# Changing a minibinder against a Kyanoviridae oxygenase domain protein

The target is a 2OG-Fe(II) oxygenase superfamily domain containing protein from Kyanoviridae.

Target sequence: MICEIDLLNDEQISHITQYFKYLTFEDGTKSNLDANKVCQTVFDGPGNLDLNMYCRDIIANKLPFTASIISQIYFVKYDVGGMYDNHYDANPCGGVRSDYSMTCFLNDDYDGGELVIENERSIKLSKGKAVIYPGNLLHRVNEVKCGRRDVFVCWIEV

Starting binder: SEIEQMVKFLEDFGERKLDKIKVTAKEKAEIKEIIKEILEVIEKVKKMPPKEQEKKLKQIRRLLRLIVILYLSKKAQKILDQVKAELKELKKQL

Co-folded model of the target and the binder:
């Protein structure tokens, strides 16, 4: 039940990436003492609210199923050396039952950074595409070797 | 400032976004009252020392995250109940 969708067109990507550069990012390890996570995530900020509303409108119109709740959108960047070791997401996650997880790829000009699900399926999509997968699956992000991996993620309760 | 942007978000939500949500008239009134209450809390927090202000702003950010999740949600009452509980707890600290 891993699904790939065309989520964003070029104009929508451009809009999001304009705001992305103004978001306040925090070291992903500052809120978690787990040394297996090297990335920067947005947690706060009023600019994030407007961008969240924008992305939520797009997601609600593009999901191949009916969602009861879509979590807050989390914007994440992985610089070179960035990674996130194998883990399971919490349930609830982001205040929402994590029936599904979504990752939307905002760029594709980087090396490494594959999303690997269940140590078996390696996913690295073109910008504007998203993957939706069950929220209870083991997954990781392989080390970024070159460039920067820009994504957003959310959780979906059905 | 962050506070100004929070106020702008809440006012826009109450004025424009609320009409896009399929909720009952009772729920719409409830949401408007919650927005009013959060705005009143923000006014009190603005007057606090910076260290205490930042602590309260973290709680307000969580409330606004729930308002974001409310948008286009099919389980509005579940989210509203959570907002009310957290707002009540925040108000006890003022």
């Amino acid at each position: 039940m891993i699904c790939e969708i065309d989520l964003l067109n070029d104009e929508q990507i451009s809009h999001i990436t304009q705001y992305f550069k103004y978001l306040t990012f925090e070291d992903g390890t500052k809120s978690n003492l787990d040394a297996n996570k090297v990335c920067q995530t947005v947690f706060d900020g009023p600019g994030n609210l407007d961008l969240n509303m924008y992305c939520r409108d797009i997601i609600a119109n593009k999901l191949p199923f009916t969602a009861s709740i879509i979590s807050q959108i989390y914007f994440v960047k992985y610089d070179v050396g960035g990674m996130y070791d194998n883990h399971y997401d919490a349930n609830p996650c982001g205040g929402v039952r994590s029936d599904y997880s979504m990752t939307c790829f905002l760029n594709d000009d980087y090396d490494g950074g594959e999303l690997v699900i269940e140590n078996e399926r390696s996913i690295k999509l073109s910008k504007g595409k998203a993957v939706i997968y069950p929220g209870n699956l083991l997954h990781r992000v392989n080390e970024v070797k070159c460039g920067r991996r820009d994504v957003f993620v959310c959780w979906i309760e059905v | 400032s962050e506070i100004e942007q929070m106020v702008k978000f809440l006012e826009d939500f109450g004025e424009r976004k609320l009409d896009k949500i399929k909720v009952t008239a009772k729920e719409k009134a409830e949401i408007k009252e919650i927005i009013k209450e959060i705005l009143e809390v923000i006014e009190k927090v603005k007057k606090m020392p910076p260290k205490e202000q930042e602590k309260k702003l973290k709680q307000i950010r969580r409330l606004l995250r729930l308002i974001v999740i409310l948008y286009l949600s099919k389980k509005a009452q579940k989210i509203l109940d959570q907002v009310k509980a957290e707002l009540k707890e925040l108000k006890k600290q003022l």

Every structure and effect on binding described here is a computer prediction, plausible perhaps, but not measured.

Round 1. The first change is Tyr71→Gln, in a binder loop where the tyrosine rests against the target's Met53 and Asp57 and hydrogen-bonds to Arg56 and Asp57. It underperforms in silico, so the starting binder remains the working design. Glutamine hydrogen-bonds to Arg56 and the Met53 backbone but leaves Asp57. The binder's Val68 also loses touch with Asn52 and Met53, and its Ser73 with the target's Ser68. These losses may outweigh a new salt bridge from binder Lys17 to Asp50.

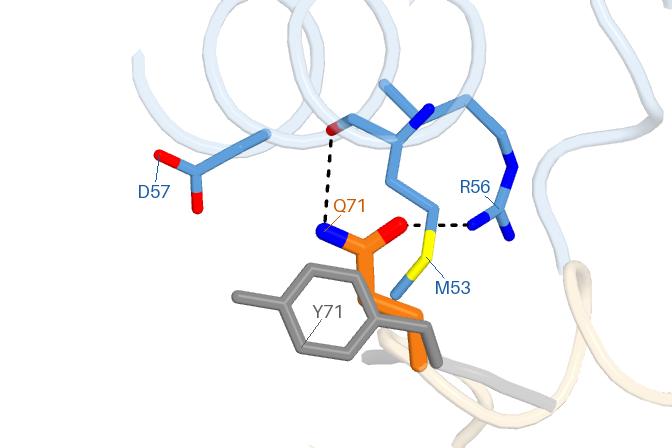
Tyr71→Gln beside target Met53, Arg56 and Asp57, with the old side chain gray, the new one orange and target residues blue. Dashes in these pictures mark polar contacts in a single prediction; the text counts only contacts that most of the models share.

Round 2. Ile79→Trp alters a residue in the binder's fourth helix that touches Ile69 on a target strand. The calculation strongly disfavors it, and it is dropped. No reliable complex emerges, perhaps because the broad indole ring cannot fit where isoleucine sat.

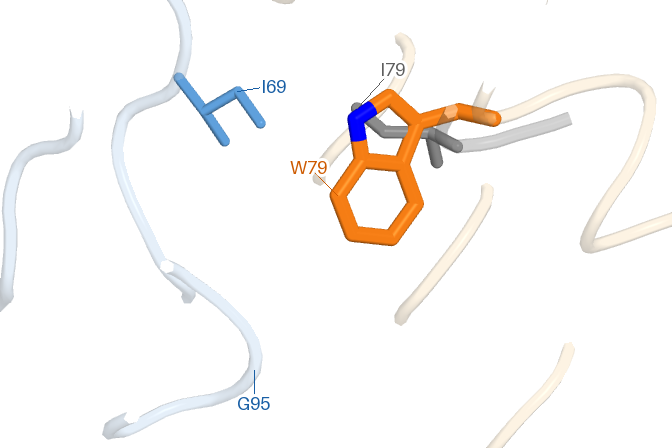
Ile79→Trp with target Ile69 and Gly95.

Round 3. In the binder's third helix, Val68 lies against the target's Asn52, Met53 and Arg56, with a backbone hydrogen bond to the last. Val68→Ile is computed to be unfavorable, and valine stays. Isoleucine keeps those partners and also reaches Phe43 and Leu49, so the contacts alone don't explain the result. The extra carbon may crowd an already snug spot.

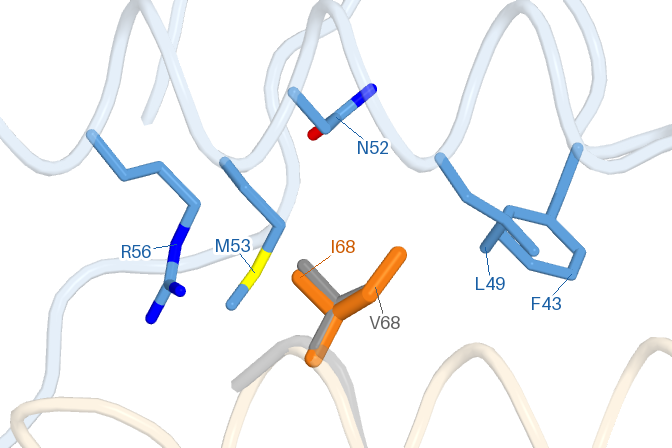
Val68→Ile among target Phe43, Leu49, Asn52, Met53 and Arg56.

Round 4. Phe13→Leu/Lys74→Arg changes a first-helix ring that touches the target's Met53, and a loop lysine that meets Thr66 and pairs backbone to backbone with Ser68. The variant underperforms in silico and is set aside. Its placement on the target is uncertain. Less cover for Met53 or a bulkier charged tip near Ser68 could each be responsible.

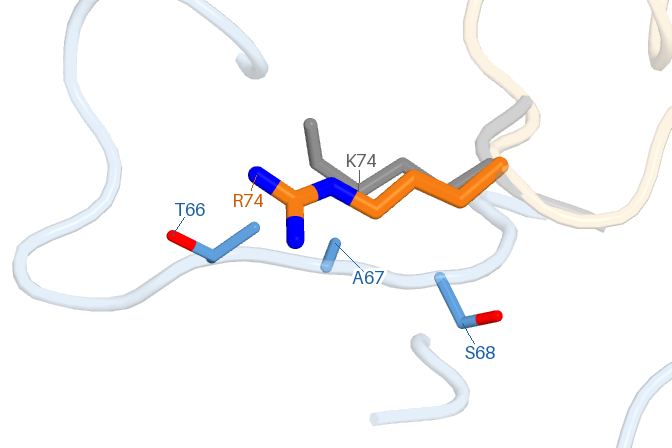
Lys74→Arg near target Thr66, Ala67 and Ser68.

Round 5. Leu64→Asn replaces a third-helix leucine that leans on the target's Leu49. This is computed to be highly unfavorable, and leucine is retained. The prediction finds no dependable binding arrangement. A polar amide is probably a poor partner for Leu49, and asparagine also supports a helix less well than leucine.

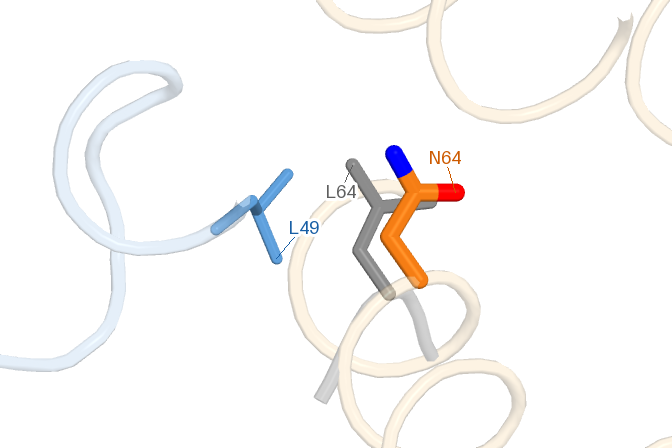
Leu64→Asn opposite target Leu49.

Round 6. Tyr71→Trp/Ser73→Gln involves the binder tyrosine beside the target's Met53, Arg56 and Asp57, and the serine that hydrogen-bonds to the backbone of target Ser68. The pair underperforms badly in silico and is discarded. The binder has no trustworthy position on the target. Both side chains grow, which may overfill the space around the loop, though their effects cannot be separated.

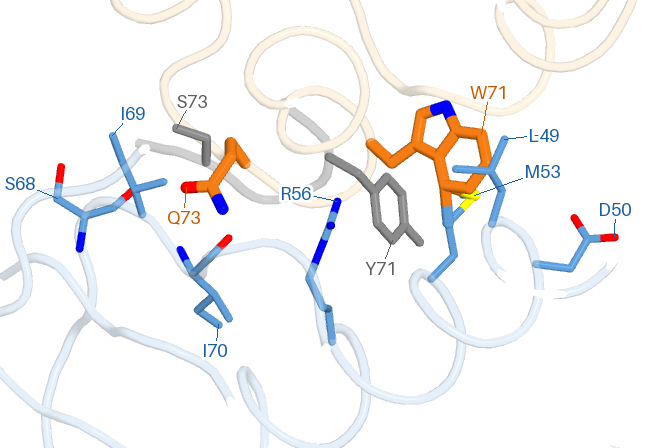
Tyr71→Trp/Ser73→Gln with target Leu49, Asp50, Met53, Arg56, Ser68, Ile69 and Ile70.

Round 7. The binder's Gln5 touches the target's Pro46, and its Leu72 touches Asp57. Gln5→Phe/Leu72→Tyr is heavily disfavored by the calculation, leaving the working design as it was. With no convincing complex to inspect, one can only suspect that at least one of the new rings is too bulky.

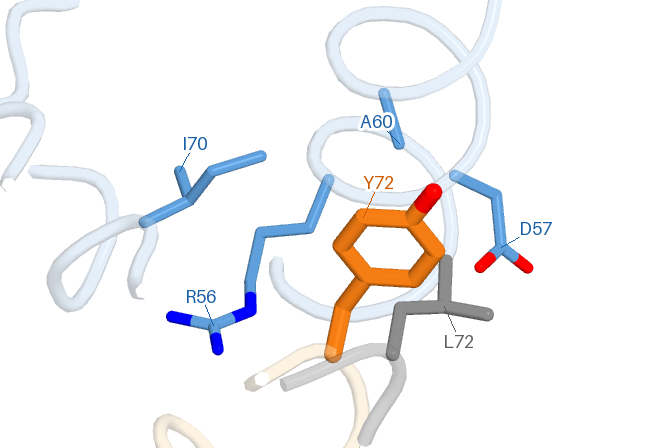
Leu72→Tyr near target Arg56, Asp57, Ala60 and Ile70.

Round 8. Arg61→Thr/Lys75→His swaps binder residues that form salt bridges with the target's Asp44 and Glu157, respectively. The lysine also touches Ser68 and Ile69 and sits near the like-charged Arg97. In silico the result is about level, and the variant is not adopted. Neither new residue holds a consistent contact, and binder Ser73 and Ile79 lose theirs. The salt bridges may be worth little, as is common near solvent, or relief from Arg97 may offset their loss.

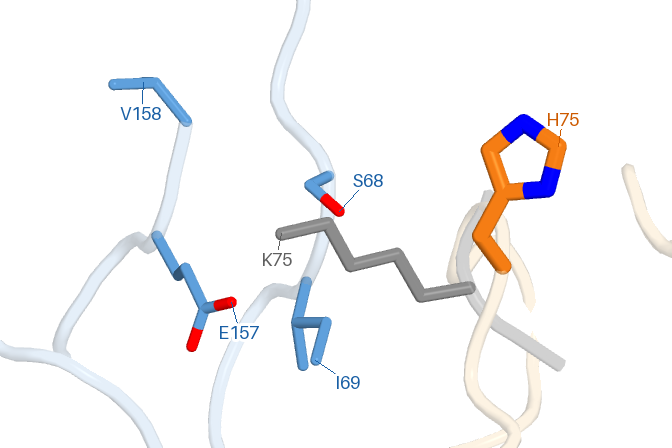
Lys75→His with target Ser68, Ile69, Glu157 and Val158.

Round 9. Phe9→Met/Lys74→Phe alters the binder ring covering the target's Leu49 and Met53, along with the lysine against Thr66 and Ser68. The calculation disfavors this by a wide margin, and both original residues stay. The modelled docking becomes unreliable. Flexible methionine may cover the hydrophobic patch less well, or phenylalanine may suit the polar strand edge poorly.

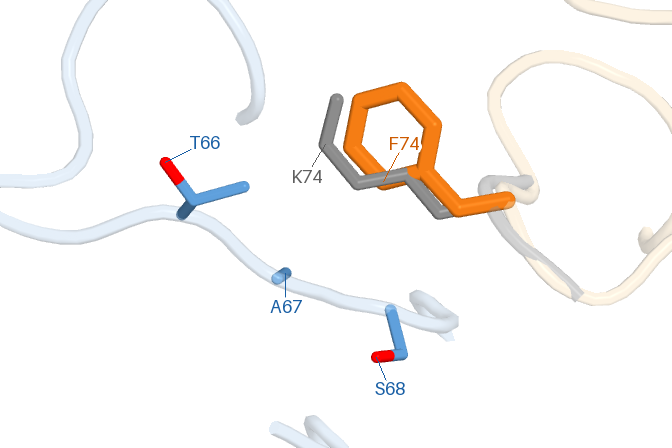
Lys74→Phe near target Thr66, Ala67 and Ser68.

Round 10. Arg61→Ile/Leu72→Gly changes the binder arginine paired with the target's Asp44 and the loop leucine beside Asp57. The combination outperforms the starting binder in silico and becomes the working design. Ile61 settles against the target's Gly45 and Pro46, binder Met6 also reaches Pro46, and Gly72 only grazes Ile70. A nonpolar side chain plausibly suits that proline-bearing loop, while glycine may let the binder's own loop turn more easily. Either could account for the gain.

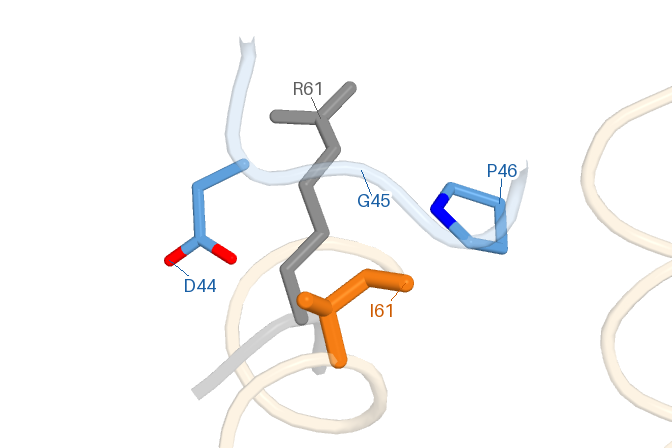
Arg61→Ile beside target Asp44, Gly45 and Pro46.

Round 11. Next is Arg65→Phe in the third helix, where the arginine now forms a salt bridge with the target's Asp44 and touches Gln72. The calculation favors it, and it is carried forward. The ring still meets Asp44 and Gln72 and adds Asn48 and Leu49, while binder Asp12 no longer sits close to the like-charged Asp50. Extending the hydrophobic cover over Leu49 seems to be worth more than the salt bridge.

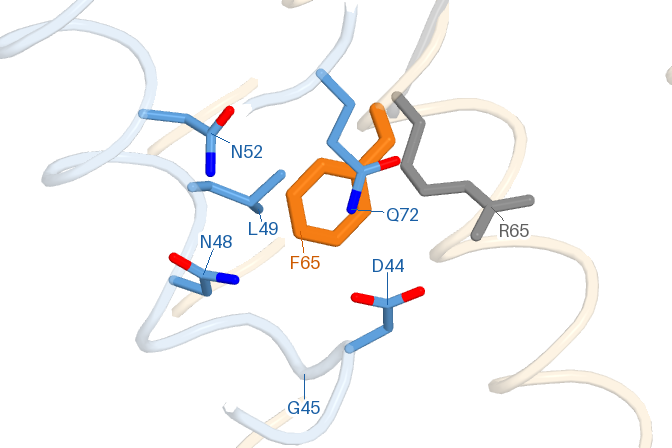
Arg65→Phe among target Asp44, Gly45, Asn48, Leu49, Asn52 and Gln72.

Round 12. Tyr71→Gln comes up again, with the tyrosine now touching the target's Met53 and Asp57 and making a backbone hydrogen bond to Arg56. It is computed to be favorable and joins the working design. Glutamine preserves all of these contacts. Binder Lys17 gains a salt bridge to Asp50, binder Ile69 rests against Arg56, and binder Lys75 no longer sits near Arg97. Unlike in round 1, no hydrogen bond to Asp57 is given up. The intervening changes, including the adjacent Gly72, may let the slimmer side chain seat better.

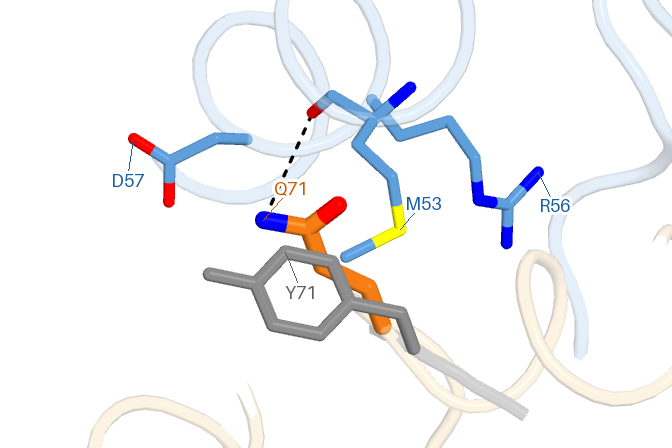
Tyr71→Gln with target Met53, Arg56 and Asp57.

Round 13. Ile61→Gly/Gln71→Tyr changes the binder isoleucine now touching the target's Gly45, Pro46 and Leu49, and the glutamine beside Met53, Arg56 and Asp57. It underperforms sharply in silico and is not kept. Gly61 makes no lasting contact. Tyrosine hydrogen-bonds to Asp57, but the links from binder Lys17 to Asp50 and from binder Ile69's packing to Arg56 disappear. Undoing round 12 should cost something, and the larger drop suggests that glycine adds to it by removing packing and loosening the helix.

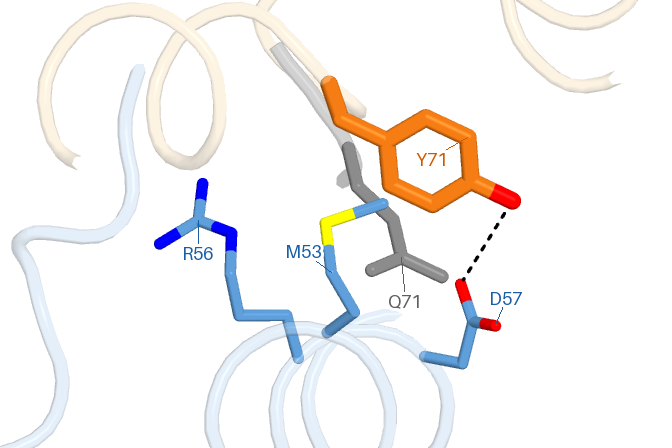
Gln71→Tyr beside target Met53, Arg56 and Asp57.

Round 14. Val68→Ala shortens the binder residue that touches the target's Asn52 and Met53 and hydrogen-bonds through its backbone to Arg56. The calculation disfavors the change, so valine remains. Alanine keeps Met53 and the hydrogen bond but no longer reaches Asn52, and the salt bridge from binder Lys17 to Asp50 is lost. Together with round 3, this suggests a site sized for valine.

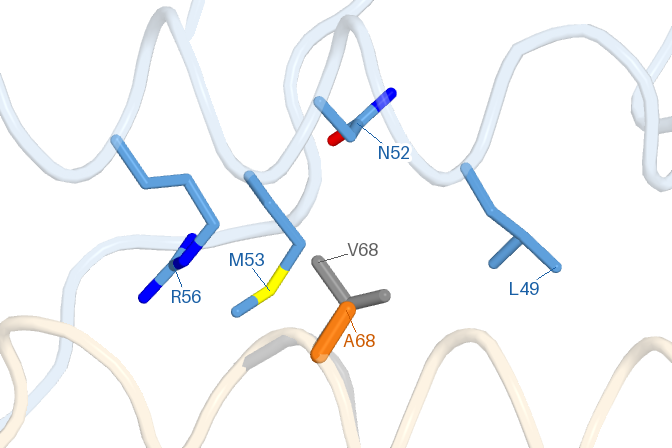
Val68→Ala with target Leu49, Asn52, Met53 and Arg56.

Round 15. Val68→Ile/Gln71→Tyr alters two binder residues that share the target's Met53 and Arg56, with valine also meeting Asn52 and glutamine Asp57. The pair is computed to be unfavorable and is left behind. Isoleucine adds packing against Arg56 and tyrosine hydrogen-bonds to Asp57, but binder Lys17 loses Asp50 and binder Lys75 is again near Arg97. The return to tyrosine could explain this alone, so isoleucine's share is unclear.

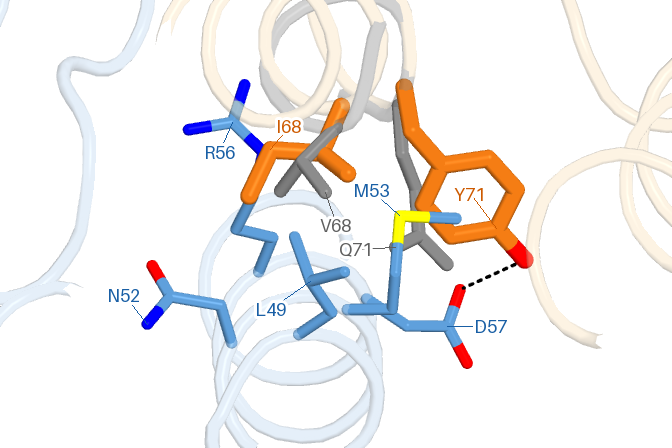
Val68→Ile/Gln71→Tyr among target Leu49, Asn52, Met53, Arg56 and Asp57.

Round 16. The binder's Glu2 touches the target's Pro46, and its Leu64 touches Leu49. Glu2→Asp/Leu64→Arg underperforms severely in silico, and the working design stands. No credible complex is predicted. A charge against Leu49 is the likelier cause, consistent with asparagine in round 5, although the shorter Asp2 may contribute.

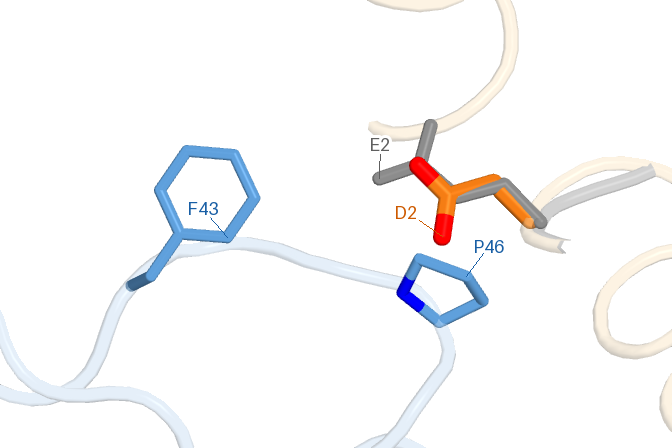
Glu2→Asp, laid onto the earlier design's pose, with target Phe43 and Pro46.

The best design overall is the one from round 12, carrying Arg61→Ile/Arg65→Phe/Tyr71→Gln/Leu72→Gly. It far outperforms the starting binder in silico, and its interface is predicted with confidence.

Final binder: SEIEQMVKFLEDFGERKLDKIKVTAKEKAEIKEIIKEILEVIEKVKKMPPKEQEKKLKQIIRLLFLIVILQGSKKAQKILDQVKAELKELKKQL

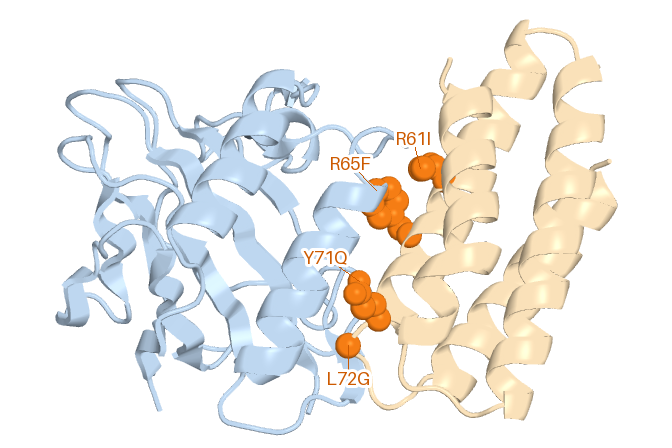
The whole final complex, with the target pale blue, the binder pale orange and side chains that differ from the start as orange spheres.

The predictions favor hydrophobic cover over the target's Pro46, Leu49 and Met53. On the binder, that means leucine at 64, phenylalanine at 65 and valine at 68, supported by Ile61, Phe9 and Phe13, although those last three were only ever changed alongside other residues. Covering this patch appears more useful than a salt bridge to Asp44.

Around the target's Arg56 and Asp57, the calculation prefers glutamine at binder position 71, but only with Ile61, Phe65 and Gly72 already present. Binder Lys74 and Lys75 pair with the backbone of target Ser68, while Lys17 reaches Asp50 and Lys75 and Lys78 reach Glu157, though no round isolates the value of these salt bridges. The predictions argue against a polar residue at 64, resizing Val68 and tryptophan at 79, and more tentatively against glycine at 61 or extra bulk in the loop from 71 to 74.